Client: What surface does this nanobody cover on its target, a LysR family transcriptional regulator from Azospirillum?

Target sequence: MTRLRIRIDFDTGGSVGPGKIMLLERIRETGSISAAARTLDMSYRRAWLLVDDLNRIFAEPVVSAAVGGKHGGGTALTAFGERVIEHYRAVERDAFAATTPRLEALEGMLNAGYGAGSNPADDGSFSGDPGLKPGCKPA

Starting nanobody: QVQLAESGGGLVQPGGSLRLSCSASGGDISDYVMGWYRQAPGKQRELVASIGSIRSGLTNYADSVKGRFTISRDNVEKRVYLEMNNLKPEDTAVYYCNAFTFVADYWGQGTQVTVSS

Backbone model:
Amino acid sequence: MTRLRIRIDFDTGGSVGPGKIMLLERIRETGSISAAARTLDMSYRRAWLLVDDLNRIFAEPVVSAAVGGKHGGGTALTAFGERVIEHYRAVERDAFAATTPRLEALEGMLNAGYGAGSNPADDGSFSGDPGLKPGCKPA
Amino acid sequence: QVQLAESGGGLVQPGGSLRLSCSASGGDISDYVMGWYRQAPGKQRELVASIGSIRSGLTNYADSVKGRFTISRDNVEKRVYLEMNNLKPEDTAVYYCNAFTFVADYWGQGTQVTVSS
């Protein structure tokens, strides 16, 4: 399935994209920066830098220490962080819905044989931050 | 360029306390993630504690030091501290101060901490 990857570059110089948002979602699920990083095939130091950057980009922290914090554990997504995720995912949904006719047109222009005779290289080549692969269903 | 200098190491008895200090010069470290690492002879360098940039304030500790060590930073003096309490012989190592961002990674020269039983 065709997917959009959206990076929002703010006038203040900060940016938010699917990699940072996936990291926040994994922290919500695991309660740990270390565990979240592992689910995304990302180093602990990089995950640390991304969380630290997010806490600087926004007016309030998106991630904070949880009670009983430990090495790589004991972190929590804040209520403010929940709203950041919610708004970002809404941007993705709205953009995809608004551009569906253009995406369908581009899909109609594809080489249908692109992946058929090649090695299984189904990634869109460069993703800055994803721990997740592109969709498994070809267009 | 940022230069880091550690101080406060020394010889201490088991159960004792030390306070390590790391001073930064040659640049602003407000946006750096700061940390303390240690390396015992024949072992790999390991994380001890880290603290986020000034605005983040998030801290993290290795399990082996949790409850005994406290990392803090002083924005005005450009310093990072490691308060080490209830020291054990296994805490014996060279302790290194680290400051890093996505594009920079600075290390101090290290300070020796020895806990003799």
């Amino acid at each position: 399935m065709t997917r959009l990857r959206i990076r929002i570059d703010f006038d203040t110089g900060g940016s938010v994209g699917p990699g940072k948002i996936m990291l926040l979602e994994r922290i919500r699920e695991t309660g740990s920066i270390s565990a979240a990083a592992r689910t995304l095939d990302m180093s602990y130091r990089r995950a640390w830098l991304l969380v630290d950057d997010l806490n600087r980009i926004f007016a309030e922290p998106v991630v904070s220490a949880a009670v009983g914090g430990k090495h790589g554990g004991g972190t929590a997504l804040t209520a403010f962080g929940e709203r950041v995720i919610e708004h970002y995912r809404a941007v993705e949904r709205d953009a995809f819905a608004a551009t569906t006719p253009r995406l369908e047109a581009l899909e109609g222009m594809l080489n249908a044989g692109y992946g058929a005779g090649s090695n299984p290289a189904d990634d869109g080549s460069f993703s800055g931050d994803p721990g997740l692969k592109p969709g498994c269903k070809p267009a | 360029q940022v230069q880091l200098a550690e101080s406060g190491g020394g010889l201490v008895q088991p159960g004792g306390s030390l306070r390590l200090s790391c001073s930064a010069s040659g640049g602003d470290i407000s946006d750096y993630v700061m940390g303390w690492y240690r390396q015992a002879p024949g072992k790999q360098r390991e994380l001890v504690a880290s603290i986020g940039s000034i605005r983040s304030g998030l801290t993290n500790y290795a399990d082996s030091v949790k409850g005994r060590f406290t990392i803090s930073r002083d924005n005005v003096e450009k310093r990072v501290y490691l308060e080490m309490n209830n020291l054990k012989p296994e805490d014996t190592a060279v302790y290194y101060c680290n400051a890093f961002t996505f594009v920079a990674d600075y290390w101090g020269q290290g300070t020796q901490v020895t806990v003799s039983s």

Consultant: It mainly covers a helix carrying the target's Y44, R45, W48, L49, D52 and R56, plus a strand at S64 and A65. Numbering is sequential along each chain, not an antibody scheme. All structures and binding effects here are computed predictions, not measurements.

Client: The first candidate combines G52S and L58G in CDR2 with F100K in CDR3. How does it fare?

Consultant: It is predicted to diminish binding sharply, and no reliable pose emerges. Binder L58 originally rests against target W48, S64 and A65, and binder F100 against target R45 and L49. Losing both hydrophobic side chains may be costly, but the three changes cannot be separated.

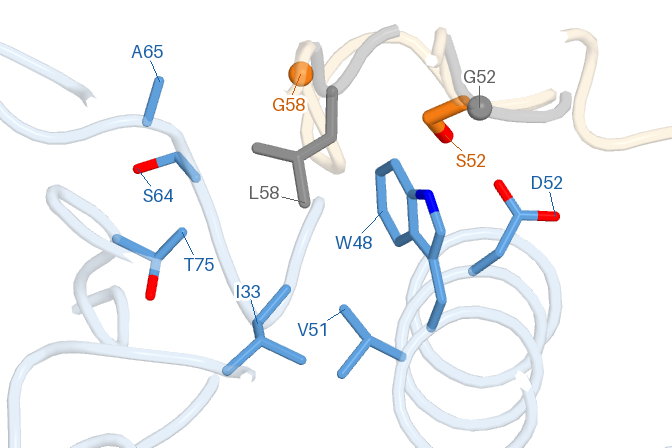
L58G and G52S laid onto the earlier pose near target W48, D52 and S64, with old side chains gray, new ones orange and target residues blue. The close-ups each come from a single predicted structure, whose polar contacts are dashed; the discussion ignores those that don't recur across predictions.

Client: What about N98A, in CDR3?

Consultant: That is predicted to diminish binding. Binder N98 hydrogen-bonds to target R45, which alanine's side chain cannot do. The bond from binder Y37 to R45 also disappears, perhaps leaving that arginine short of polar partners.

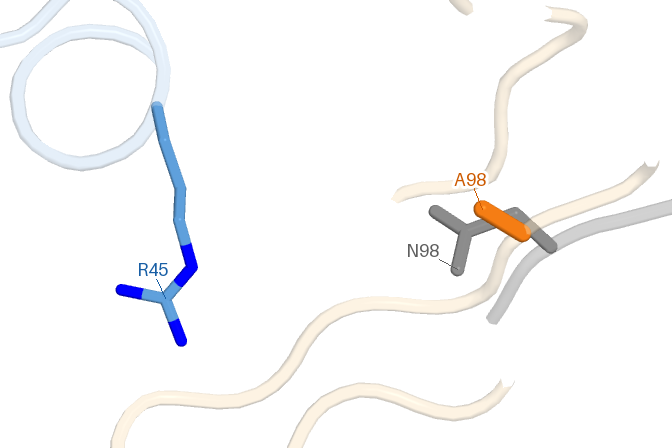
N98A beside target R45.

Client: And N98W with S53N and L58H in CDR2?

Consultant: Predicted binding diminishes greatly, leaving the pose uncertain. The changes touch binder S53's hydrogen bonds to target D52, N98's bond to target R45, and L58's packing, so no single cause stands out.

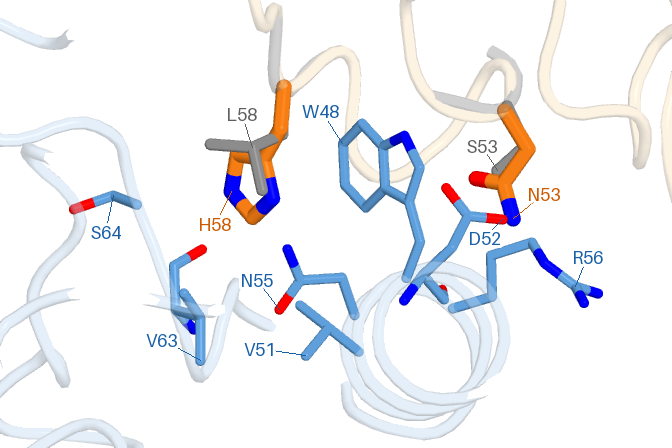
L58H and S53N laid onto the earlier pose near target W48, D52 and S64.

Client: How does R55W in CDR2 do with T101M in CDR3?

Consultant: The pair is predicted to diminish binding. Binder R55 hydrogen-bonds to the backbone of target R56 and F58; tryptophan lies against R56 but gives up those bonds. That seems the likelier cause, since binder position 101 only grazes target L49 either way.

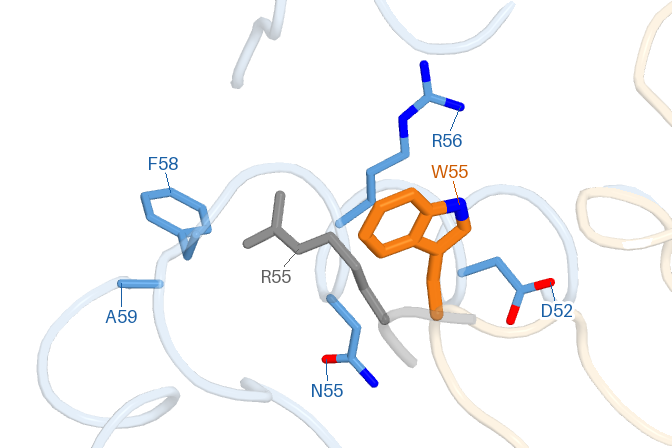
R55W near target R56 and F58.

Client: What does L58S do alone?

Consultant: It is predicted to diminish binding severely, with no dependable pose. Leucine spans target W48 and the neighboring strand, and serine is probably too small and polar to replace it. Losing this leucine could also help explain the earlier candidates that alter it.

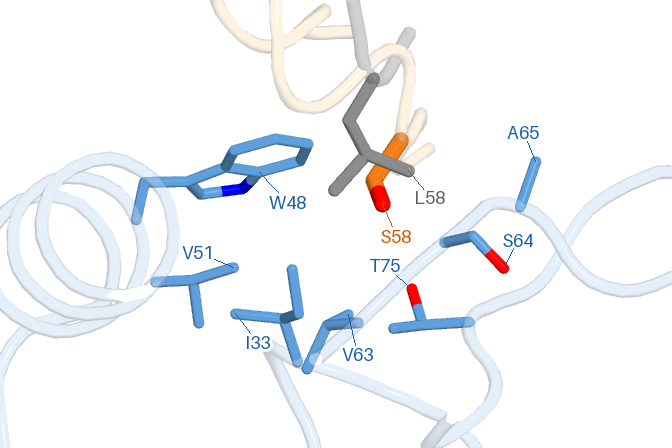
L58S near target W48, S64 and A65.

Client: Suppose S50F and T59Y in CDR2 accompany N98H?

Consultant: Modelled binding diminishes. Binder F50 contacts target Y44 and W48, and binder Y59 reaches target A65. However, target W48 loses its hydrogen bond from S50, and target R45 loses those from N98 and Y37. The added contacts apparently fail to compensate.

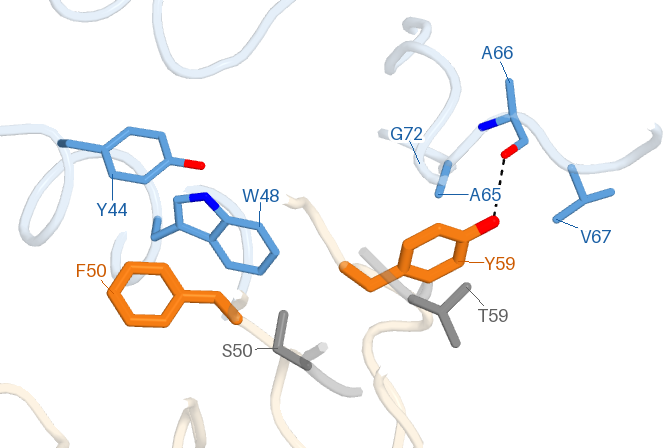
S50F and T59Y near target Y44, W48 and A65.

Client: What happens with F100L?

Consultant: Predicted binding is essentially unchanged. Leucine covers target R45 and L49 as phenylalanine does, suggesting the ring is dispensable, and binder F102 gains contact with target D53. The starting design remains the running best.

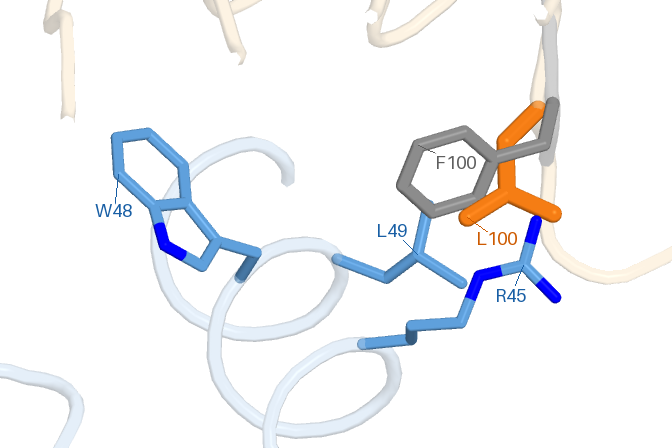
F100L beside target R45, W48 and L49.

Client: And S53N, L58N and F100W together?

Consultant: This candidate is predicted to diminish binding steeply. Without a trustworthy pose, its new contacts are unknown. A polar replacement for binder L58 echoes L58S, though disturbing the bonds to target D52 or crowding target L49 could contribute.

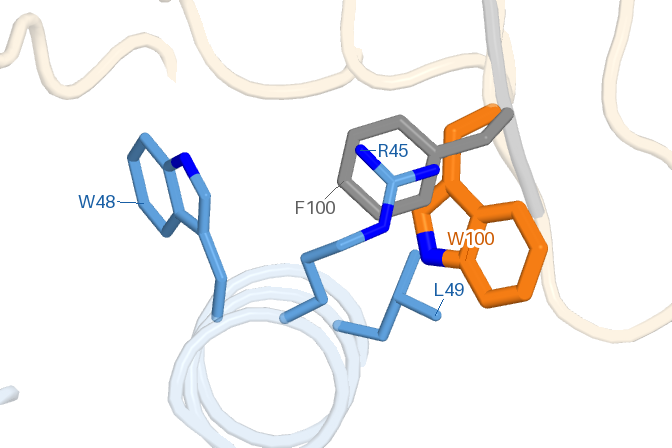
F100W laid onto the earlier pose near target R45, W48 and L49.

Client: What about V33A, in CDR1?

Consultant: Binding is predicted to diminish, and the pose becomes unreliable. Binder V33 nestles against target W48, L49 and D52, so alanine probably leaves a hollow over the middle of the helix.

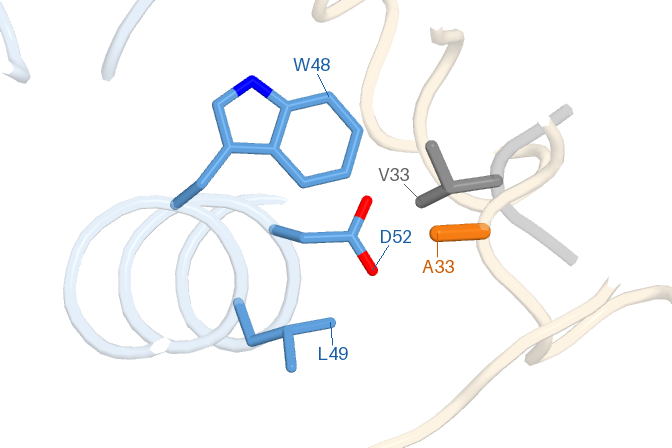
V33A facing target W48, L49 and D52.

Client: How do S56E and L58R in CDR2 fare with T101E?

Consultant: They are predicted to diminish binding heavily, with no settled pose. Binder S56 hydrogen-bonds to target D52, where glutamate could be repelled. L58 is also replaced, so repulsion is only one possible explanation.

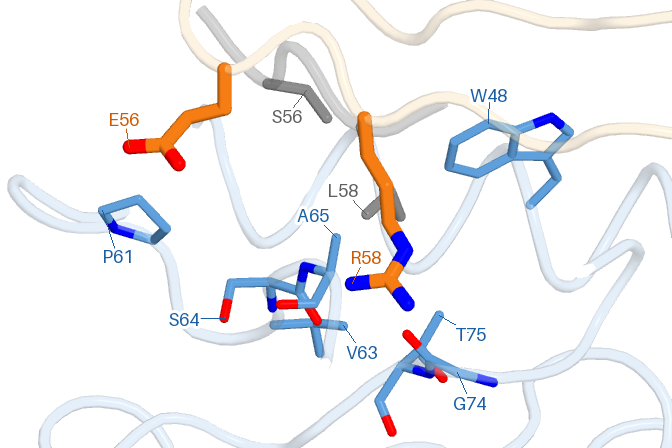
L58R and S56E laid onto the earlier pose near target W48, P61 and S64.

Client: What is the effect of D105W, in CDR3?

Consultant: Expected binding diminishes drastically, and the nanobody cannot be placed with confidence. Binder D105 forms a salt bridge with target R45. Tryptophan removes the negative charge and adds bulk, and either may hurt.

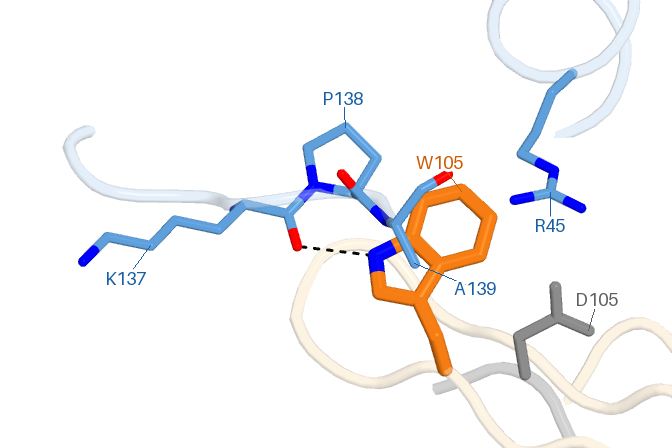
D105W with target R45, K137 and P138.

Client: And F102A, in the same loop?

Consultant: It is predicted to diminish binding. Binder F102 covers target L49 and L50, whereas alanine merely brushes L49. Those leucines appear to need a larger hydrophobic partner.

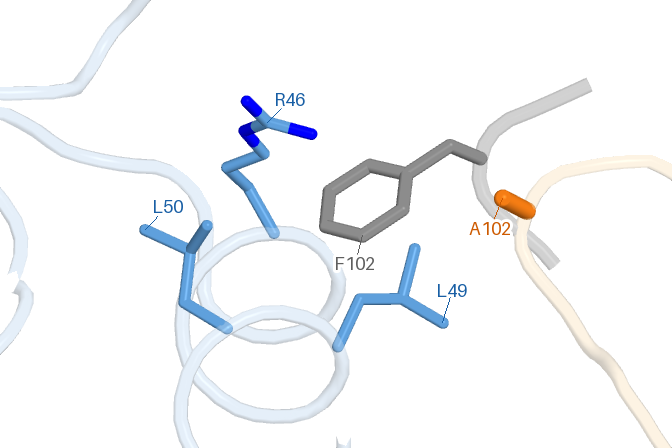
F102A near target L49 and L50.

Client: What if F100Y is paired with D105L?

Consultant: Together they are predicted to diminish binding strongly, and no credible pose results. Tyrosine adds a hydroxyl to the ring facing target R45 and L49, while leucine cannot form the salt bridge to R45. Given D105W, the missing charge is a reasonable suspect.

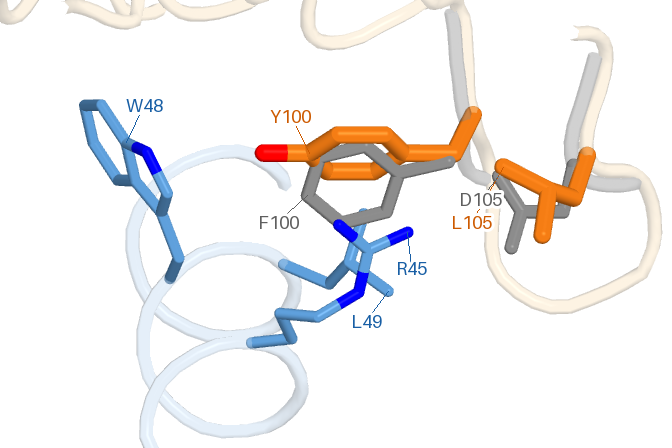
F100Y and D105L laid onto the earlier pose near target R45 and L49.

Client: How about D31W in CDR1 with I54S in CDR2?

Consultant: This candidate is predicted to boost binding and becomes the running best. Binder W31 keeps contact with target R56 but forfeits D31's salt bridge. Where binder I54 has no stable contact, S54 makes a backbone hydrogen bond to target D52 and touches target N55. Binder S53 also gains a bond to target R56. The richer polar network may explain the gain, though neither change is isolated.

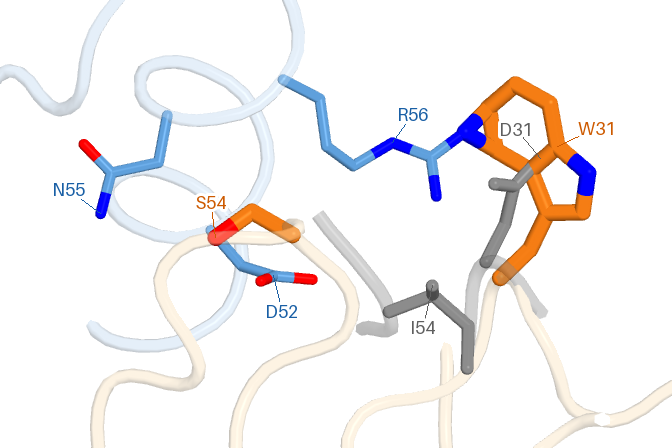
D31W and I54S near target D52, N55 and R56.

Client: On that background, what do V33I, F100L and T101S do?

Consultant: They boost predicted binding, and all three carry forward. The contacts do not clearly explain why: each position keeps its partners, while binder F102 gains target D53 and binder N98 loses its bond to target R45. Since F100L alone is neutral on the starting design, isoleucine fitting more snugly against target W48 and L49 is one possibility.

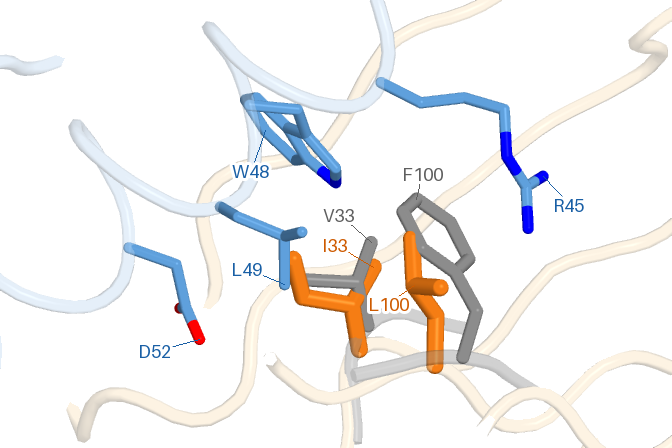
V33I and F100L beside target R45, W48, L49 and D52.

Client: What does G52F do to the running best?

Consultant: It is predicted to boost binding, so it stays. Binder G52 hardly reaches target W48 and D52, while phenylalanine presses against both and against target I33 and V51. The ring plausibly fills a vacant, largely hydrophobic space. Binder S54 gains another bond to target D52, although binder L58 leaves target W48 and binder N60 loses its bond to target Y44.

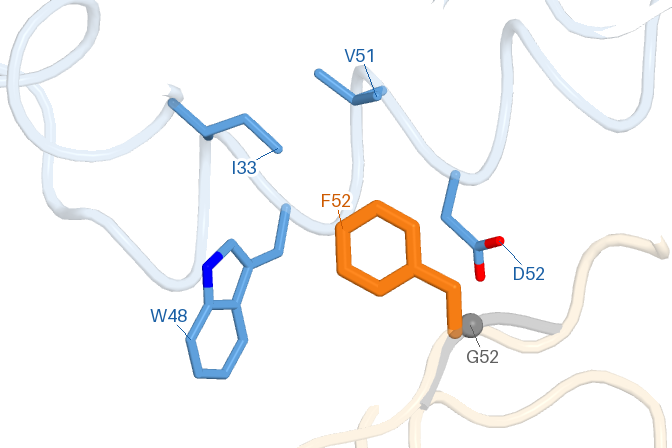
G52F among target I33, W48, V51 and D52.

Client: Which design is best overall?

Consultant: The one carrying D31W, V33I, G52F, I54S, F100L and T101S, which together are predicted to boost binding greatly over the start, with a confidently modelled interface.

Its sequence: QVQLAESGGGLVQPGGSLRLSCSASGGDISWYIMGWYRQAPGKQRELVASIFSSRSGLTNYADSVKGRFTISRDNVEKRVYLEMNNLKPEDTAVYYCNALSFVADYWGQGTQVTVSS

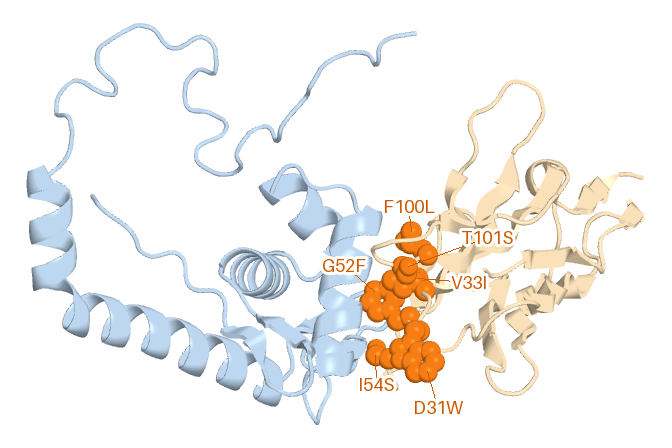
The whole final complex, with the target pale blue, the binder pale orange and side chains that differ from the start as orange spheres.

Client: So what does this target want from a binder?

Consultant: The predictions favor hydrophobic cover around target W48 and L49: isoleucine at binder position 33, phenylalanine at 52 and 102, and leucine or phenylalanine at 100, with leucine at 58 against the adjacent strand.

Around that core, they favor polar partners: binder D105 and Y37 for target R45, serines at binder positions 53 and 54 for target D52, and binder R55 for the backbone of the target loop at F58. The salt bridge from binder position 31 appears expendable.

They disfavor shrinking binder positions 33, 98 or 102 to alanine, making 58 small or polar, and removing the charge at 105. Added bulk looks most useful where it fills empty space, and risky where it displaces hydrogen bonds.